# Fitting a nanobody to a bacterial host attachment protein

An arginine stands out near the end of our target's chain, on a strand whose backbone is open to pairing with a binder. The target is a host attachment protein from Acetobacteraceae, and our binder is a nanobody, numbered sequentially along its chain. Nothing here is measured: every structure and every effect is a prediction.

The target: MQGHPVWVLVADAGRARILERAALNAAWQERTEQECRNAVPPSRELTSDRPGRVVESVGGARHAVEPRHDPHDAAEADFARELAKKLEADAAQGRYARLMLVAPPRFLGQLTRNLGDAARHRLRGTLDKDLVRAPLPDIVAHLPEHRPA

The starting nanobody: QVQLVESGGGSVQAGGSLRLSCAASGKSIEDLSIGWFRQAPGKEREGVAALIAWLGPAYYADSVKGRFTVSLDNAKNTVYLQMNSLKPEDTALYYCAADEESYELSLRPEDYDYWGQGTQVTVSA

This is the structural model for those sequences.
């Protein structure tokens, strides 16, 4: 079986993009129809640049412990599971032969933990970088890790 | 077990061109990281170019950028090194090397498990 197409999933907790290399000598192309978005943005994106009214800080913070079930963490975990299910279904349909995952470290861990067997068998590498907002040429330039001499 | 056989070396005058071949067997080049290395007499082996076939563009040492180009022929399971504008300083024994299932580009010899026998390139002034 040929080792193509190659897919690269580039994601963070709010968005995922698919890059495809259709054949050994082909250029990388973005499959824009494959883009996924999380309906619930990551916590960072929900923080207002202008706090609603004021005051979210309390002097003498009684405890800085947040609830164990932060809704944004649940939505992030659900998004990772949804992406993993997509990757598994697409692998089972033969839509890609090799997979690389590119995501910030925490979300990359969630993706990797949720991969099904077909996607995991095709996984050839990971990159723990936040590149989801980068242009295609910049993403492609980062795909191989370089080891200096 | 991966085996690599280099060919295409020879003698050429400065400014000339040669194309080296690295024929792989035992595994598809699509599953390999490939490096080109060279060793001049009295010097350490140095990386010239590296490629991860399934990821795309080759990476080159600064000393050969713009003059050397890596290409692939999947049907022949072969990697090529096109060497243009050759200089006497390019005189060396050239090696092809491979590592399995990597997404890291490397010009370090210790990162490669499989090696060919080498092919001599001699560039006269």
């Amino acid at each position: 079986m040929q080792g193509h197409p190659v897919w690269v999933l580039v994601a963070d907790a709010g968005r995922a993009r698919i890059l495809e290399r259709a054949a050994l000598n082909a250029a990388w192309q973005e499959r824009t129809e494959q883009e996924c978005r999380n309906a619930v943005p990551p916590s960072r994106e929900l923080t207002s640049d202008r706090p609603g009214r004021v005051v979210e800080s309390v002097g003498g913070a009684r405890h800085a412990v947040e609830p164990r079930h932060d809704p944004h963490d649940a939505a992030e975990a659900d998004f990772a599971r949804e992406l993993a299910k997509k990757l598994e279904a697409d692998a089972a349909q033969g839509r890609y032969a090799r997979l690389m995952l590119v995501a910030p470290p925490r979300f990359l861990g969630q993706l990797t933990r949720n991969l099904g067997d077909a996607a995991r068998h095709r996984l050839r590498g990971t990159l723990d970088k936040d590149l989801v907002r980068a242009p295609l040429p910049d993403i492609v330039a980062h795909l191989p890790e370089h080891r200096p001499a | 077990q991966v085996q690599l056989v280099e060919s295409g070396g020879g003698s050429v005058q400065a400014g000339g061109s040669l194309r080296l071949s690295c024929a792989a067997s035992g595994k598809s080049i699509e599953d390999l990281s490939i490096g080109w290395f060279r060793q001049a007499p009295g010097k350490e082996r140095e990386g010239v170019a590296a490629l991860i076939a399934w990821l795309g563009p080759a990476y080159y040492a600064d000393s050969v950028k713009g003059r050397f180009t890596v290409s692939l022929d999947n049907a022949k399971n072969t990697v090529y090194l096109q060497m243009n504008s050759l200089k006497p300083e390019d005189t060396a024994l050239y090696y092809c090397a491979a590592d399995e299932e990597s997404y890291e580009l490397s010009l370090r010899p210790e990162d490669y498990d499989y090696w060919g026998q080498g092919t001599q390139v001699t560039v006269s002034a």

That arginine is the target's Arg147, and the binder's CDR3 loop runs alongside it. CDR2 covers a neighboring, partly hydrophobic patch, while CDR1 brings acidic side chains toward target Arg98 and Arg124. Each mutant is built on, and compared with, the best design so far.

## 1. E30Y+W54Y+E104Q

For the E30Y+W54Y+E104Q variant, the interface is predicted to bind far worse. All three loops change: Glu30 lay against target His4 and Leu24, Trp54 against Val6, Arg98 and Arg124, and Glu104 paired with Arg147. The mutant cannot be placed reliably, so we cannot tell which change matters.

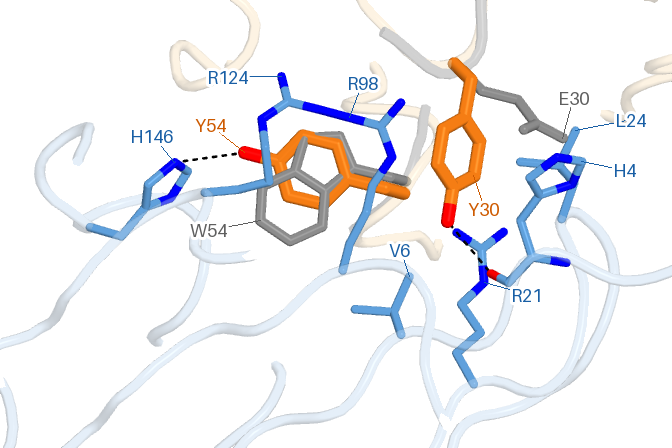
W54Y and E30Y near target His4, Val6, Leu24 and Arg98, with old side chains gray, new ones orange and target residues blue. The close-ups each come from a single predicted structure, whose polar contacts are dashed; the text follows the consensus of the predictions, so the two can differ.

## 2. A53S+Y59L

Following A53S+Y59L, the complex shows impaired predicted binding. In CDR2, Ala53 offered a backbone hydrogen bond to target Arg21, and Tyr59 rested on His146. Leucine may replace that ring poorly, but the mutant's position is too uncertain to say.

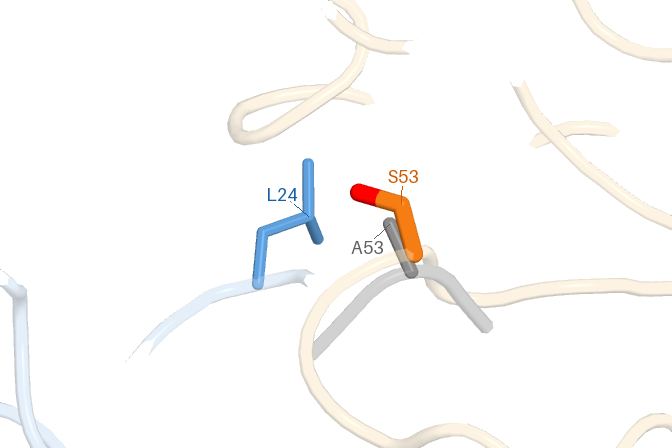
A53S beside target Leu24.

## 3. I52L+W54G

Applied to this binder, I52L+W54G is predicted to be highly detrimental. Ile52 only grazed target Pro144, whereas Trp54 covered Val6 and two arginines. No dependable arrangement emerges, and losing the entire ring seems the likelier cause.

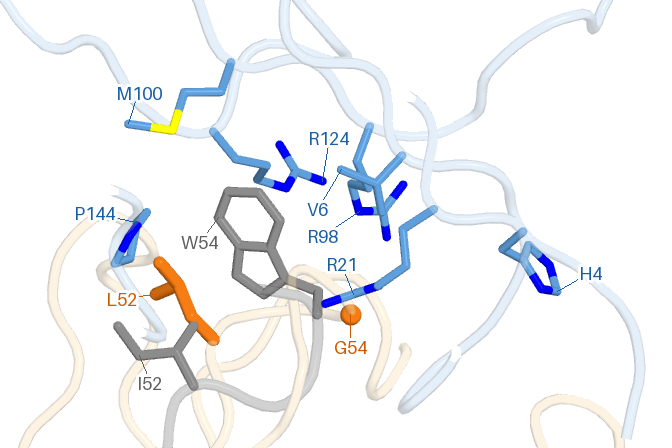
W54G and I52L with target Val6, Arg98, Arg124 and Pro144.

## 4. E30L+E101D

For the E30L+E101D variant, modelled binding is much weaker. Leucine cannot make Glu30's hydrogen bond to the backbone of target Gly3, and aspartate shortens a CDR3 residue that just brushed Arg124. With the mutant's placement unresolved, neither can be singled out.

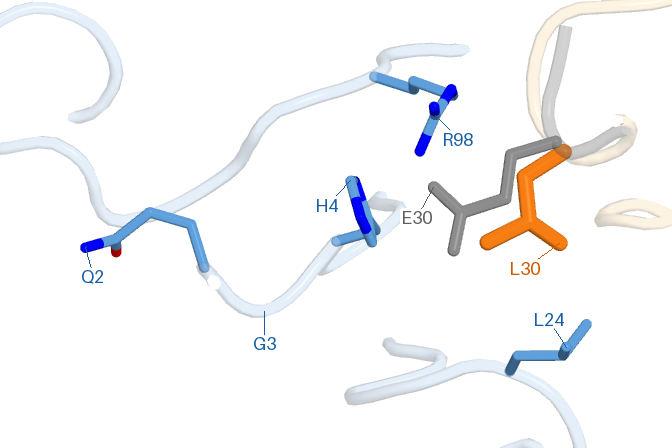
E30L near target Gly3, His4, Leu24 and Arg98.

## 5. W54Q+E101W

Following W54Q+E101W, predicted binding is severely impaired. The ring over target Val6 becomes a polar amide, while a bulky ring replaces the acid near Arg124. Lost packing and crowding are both plausible, though there is no trustworthy complex to inspect.

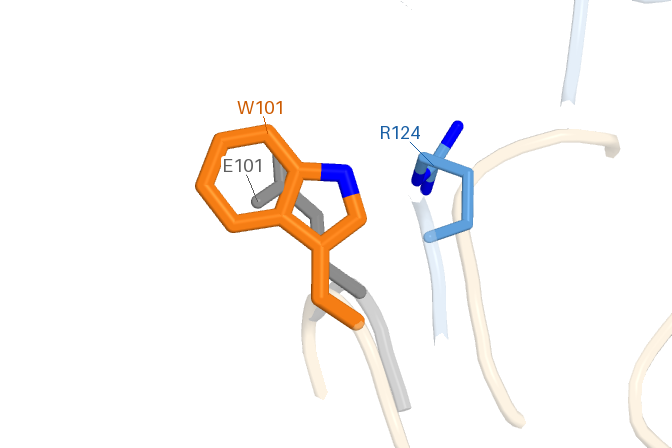
E101W by target Arg124, with the mutant laid onto the earlier design's pose.

## 6. W54F+P57A+E104R

Applied to this binder, W54F+P57A+E104R is predicted to be strongly beneficial. Phe54 keeps the tryptophan's contacts with a smaller ring, and Ala57 just reaches target Pro144. Glu104 was attracted to target Arg147 but sat beside the like-charged Glu145. Arg104 reverses this, forming a salt bridge with Glu145 while lying against Arg147.

Binder Leu107 also gains a backbone hydrogen bond to Arg147, although Tyr103 loses one to target Thr126. Better strand pairing may explain the gain, but no substitution is isolated. We carry all three forward.

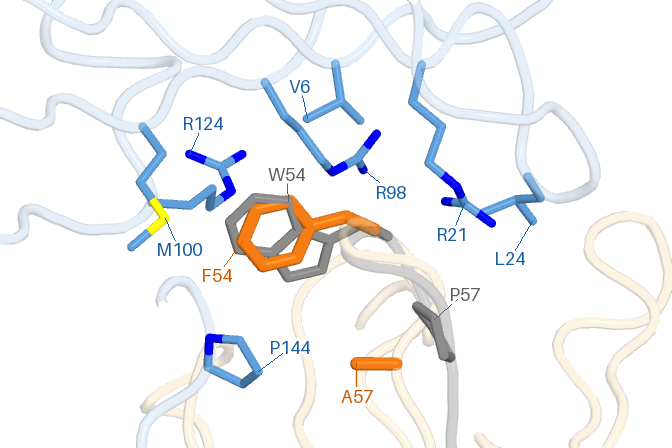
W54F and P57A among target Val6, Arg98, Arg124 and Pro144.

## 7. A57M+L105S

For the A57M+L105S variant, the interface is expected to bind worse. Met57 gains packing on target Val140, Leu143 and Pro144. Ser105 keeps the backbone pairing and hydrogen-bonds to His146, but gives up leucine's contact with Pro144, while binder Arg104 and Ser106 stop packing on Arg147. Perhaps the additions cannot repay a looser CDR3.

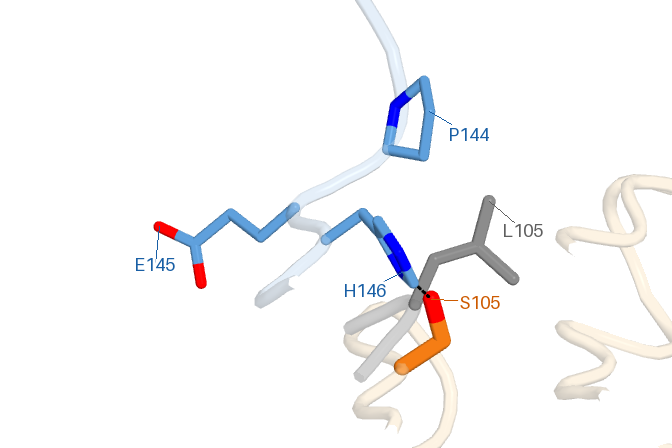
L105S beside target Pro144, Glu145 and His146.

## 8. A53D+L55F

Following A53D+L55F, computed binding falls sharply. Ala53 bonded to target Arg21 through its backbone, and Leu55 nestled among Trp28, Leu143 and Pro144. A charge or a wider ring may not fit here, though the mutant finds no convincing position.

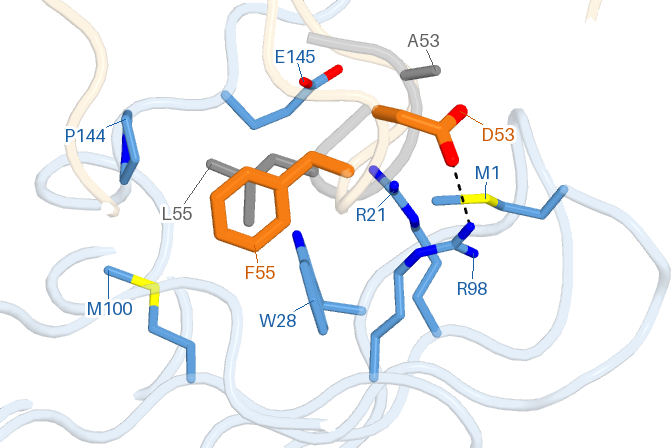
L55F and A53D with target Arg21, Trp28 and Pro144.

## 9. I52E+F54Y+Y103L

Applied to this binder, I52E+F54Y+Y103L is predicted to be very damaging. An acid replaces the isoleucine on target Pro144, the ring over Val6 gains a hydroxyl, and the ring on Gly125 goes. Polar groups may be costly on this nonpolar surface, but the binding geometry is uncertain.

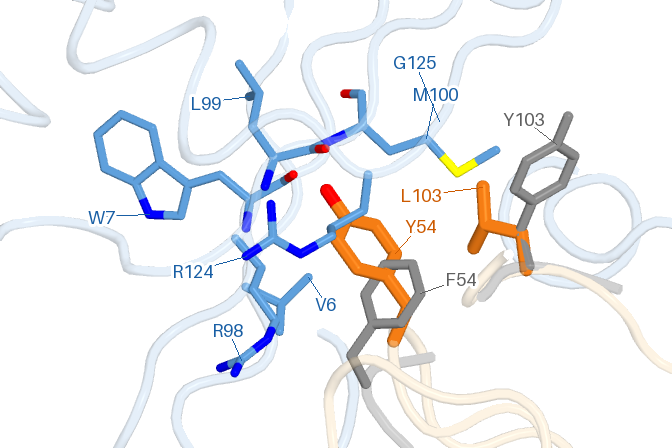
F54Y and Y103L near target Val6, Arg98 and Gly125, with the mutant laid onto the earlier design's pose.

## 10. A53S+F54W+Y103P

For the A53S+F54W+Y103P variant, predicted binding is far worse. Ser53 and Trp54 preserve their predecessors' contacts. Proline, however, has no backbone NH, and position 103 stops pairing with target Glu145. The binder shifts, and its Asp31 loses the salt bridge to Arg124. I suspect the broken pairing.

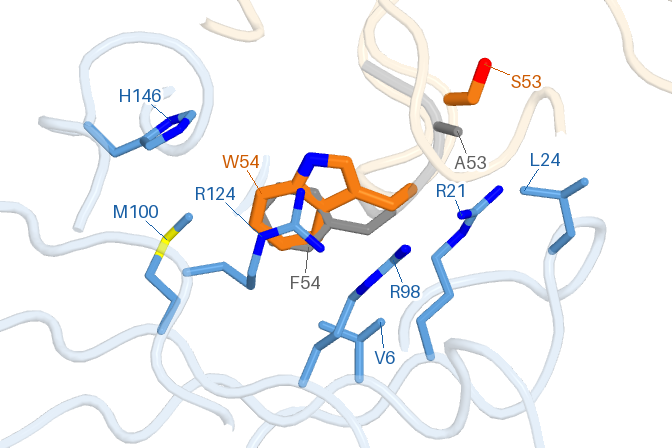
F54W and A53S with target Val6, Arg21, Met100 and Arg124.

## 11. I52V+S102P

Following I52V+S102P, the complex shows improved predicted binding. Val52 withdraws from target Pro144, while Pro102 settles against Arg124, which serine only skimmed. Binder Leu55 now reaches Met100 too. Proline may stiffen CDR3 just before the paired stretch, though we cannot separate the substitutions. Both join the best design so far.

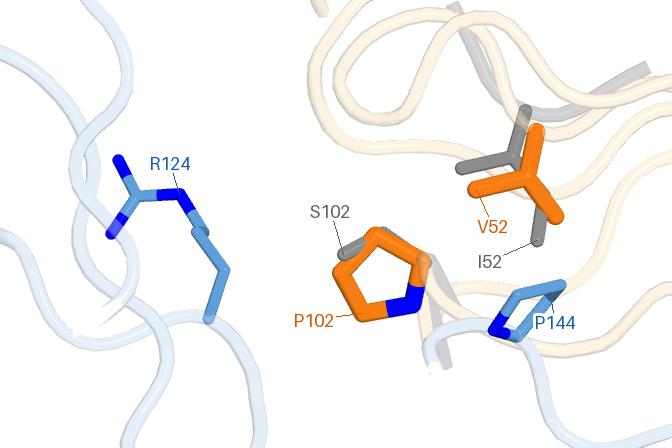
S102P and I52V with target Arg124 and Pro144.

## 12. L55I+G56Y

Applied to this binder, L55I+G56Y is predicted to weaken binding greatly. Tyr56 leans on target Arg21, which glycine scarcely met. But Ile55 loses Met100 and the backbone hydrogen bond to Trp28, and binder Ala53 loses its bond to Arg21. Branching or added bulk probably distorts this CDR2 turn.

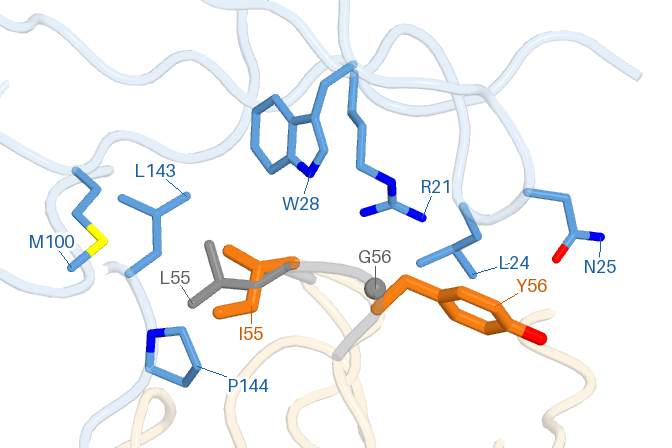
L55I and G56Y near target Arg21, Trp28, Met100 and Leu143.

## 13. D31E+Y103D+S106D

For the D31E+Y103D+S106D variant, modelled binding is much poorer. Asp31, which bridged target Arg98 and Arg124, is lengthened, and new acids arrive beside Glu145 and Arg147. Asp103 could repel Glu145, but without a reliable structure that remains a guess.

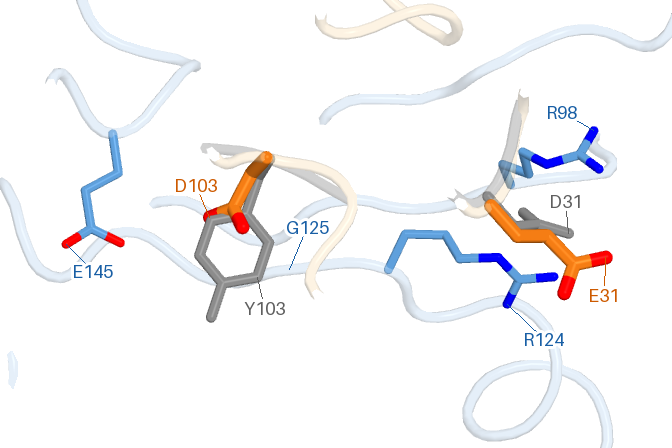
Y103D and D31E near target Arg98, Arg124 and Glu145, with the mutant laid onto the earlier design's pose.

## 14. L107F+R108F+D111P

Following L107F+R108F+D111P, predicted binding is heavily impaired. Leu107 paired with the backbone of target Arg147, Arg108 hydrogen-bonded to Pro148, and Asp111 formed a salt bridge with Arg147. None of the replacements holds a lasting contact, so CDR3 apparently loses much of its grip on the target's tail.

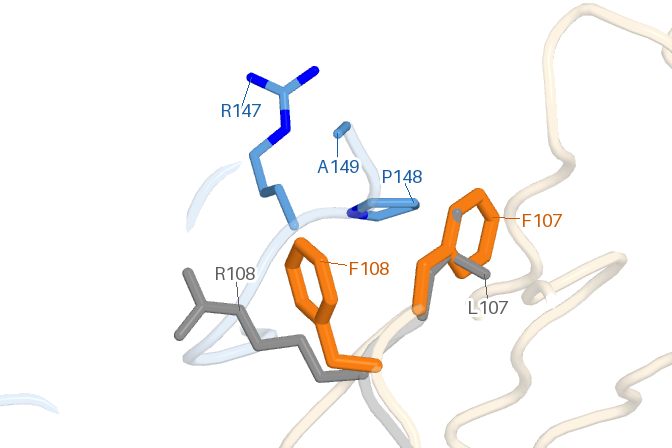
R108F and L107F beside target Arg147, Pro148 and Ala149.

## 15. F54W+Y103P

Applied to this binder, F54W+Y103P is predicted to be highly unfavorable. Trp54 retains the phenylalanine's contacts, while Pro103 trades pairing with target Glu145 for a backbone bond to His146. Again the binder shifts and its Asp31 releases Arg124. Since the starting design accommodated Trp54, proline is the stronger suspect.

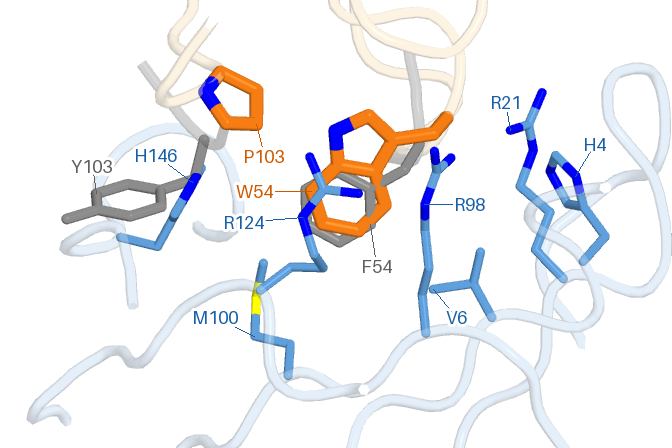
F54W and Y103P with target Val6, Arg98, Arg124 and His146.

## 16. A53L+R104K+D111R

For the A53L+R104K+D111R variant, the interface is expected to bind far worse. Position 53 grows near target Arg21, lysine keeps the charge facing Glu145, and Arg147's acidic partner turns positive. Repulsion there is a reasonable inference, though the mutant has no well-defined placement.

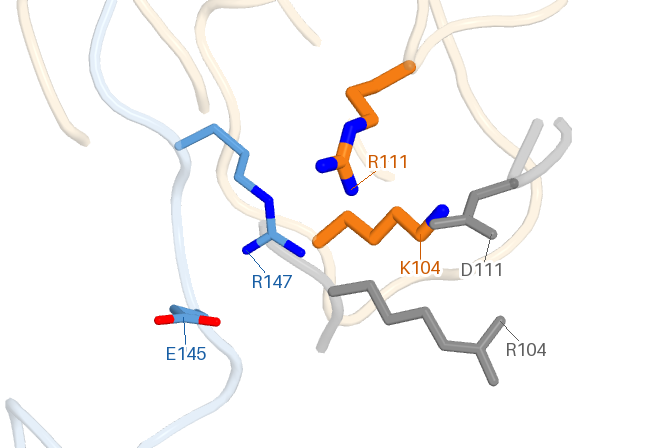
R104K and D111R with target Glu145 and Arg147.

## 17. E30L+Y103T

Following E30L+Y103T, the complex shows improved predicted binding. Leu30 gives up a salt bridge to target Arg98 but packs against His4, Leu24 and Arg98. Thr103 loses the ring's contact with Gly125 yet keeps the backbone pairing with Glu145, and threonine generally suits strands. E30L also appeared in mutant 4, which fared badly, so its value may depend on the surrounding sequence. We keep both substitutions.

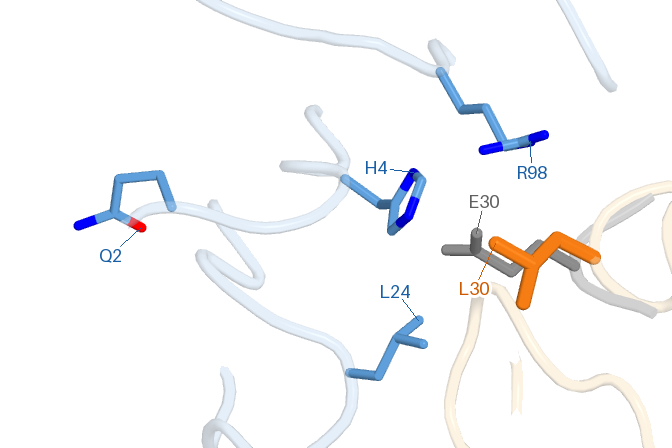
E30L among target His4, Leu24 and Arg98.

## What this target wants

The best design overall carries E30L+I52V+W54F+P57A+S102P+Y103T+E104R. It is predicted to bind far better than the start, with a confidently modelled interface.

Its sequence: QVQLVESGGGSVQAGGSLRLSCAASGKSILDLSIGWFRQAPGKEREGVAALVAFLGAAYYADSVKGRFTVSLDNAKNTVYLQMNSLKPEDTALYYCAADEEPTRLSLRPEDYDYWGQGTQVTVSA

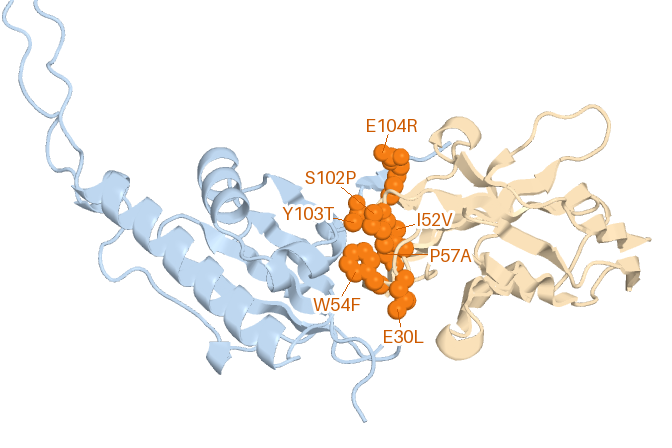
The final complex, with the target pale blue, the binder pale orange and side chains that differ from the start as orange spheres.

The predictions favor a CDR3 that pairs like a strand with target Glu145 and Arg147, through binder positions 103, 105 and 107. Around that backbone, they favor proline at 102, threonine at 103, arginine at 104 facing Glu145, leucine at 105 on Pro144, and aspartate at 111 facing Arg147.

In CDR2, they favor alanine at 53, phenylalanine at 54 over target Val6, leucine at 55 beside Trp28, and glycine at 56. In CDR1, Asp31 engages target Arg98 and Arg124, with Leu30 packing on Leu24.

Because the substitutions came in groups, the warnings are inferences. The predictions disfavor proline at 103, small or polar residues at 54, extra bulk in the CDR2 turn, and stripping away the binder's contacts with Arg147.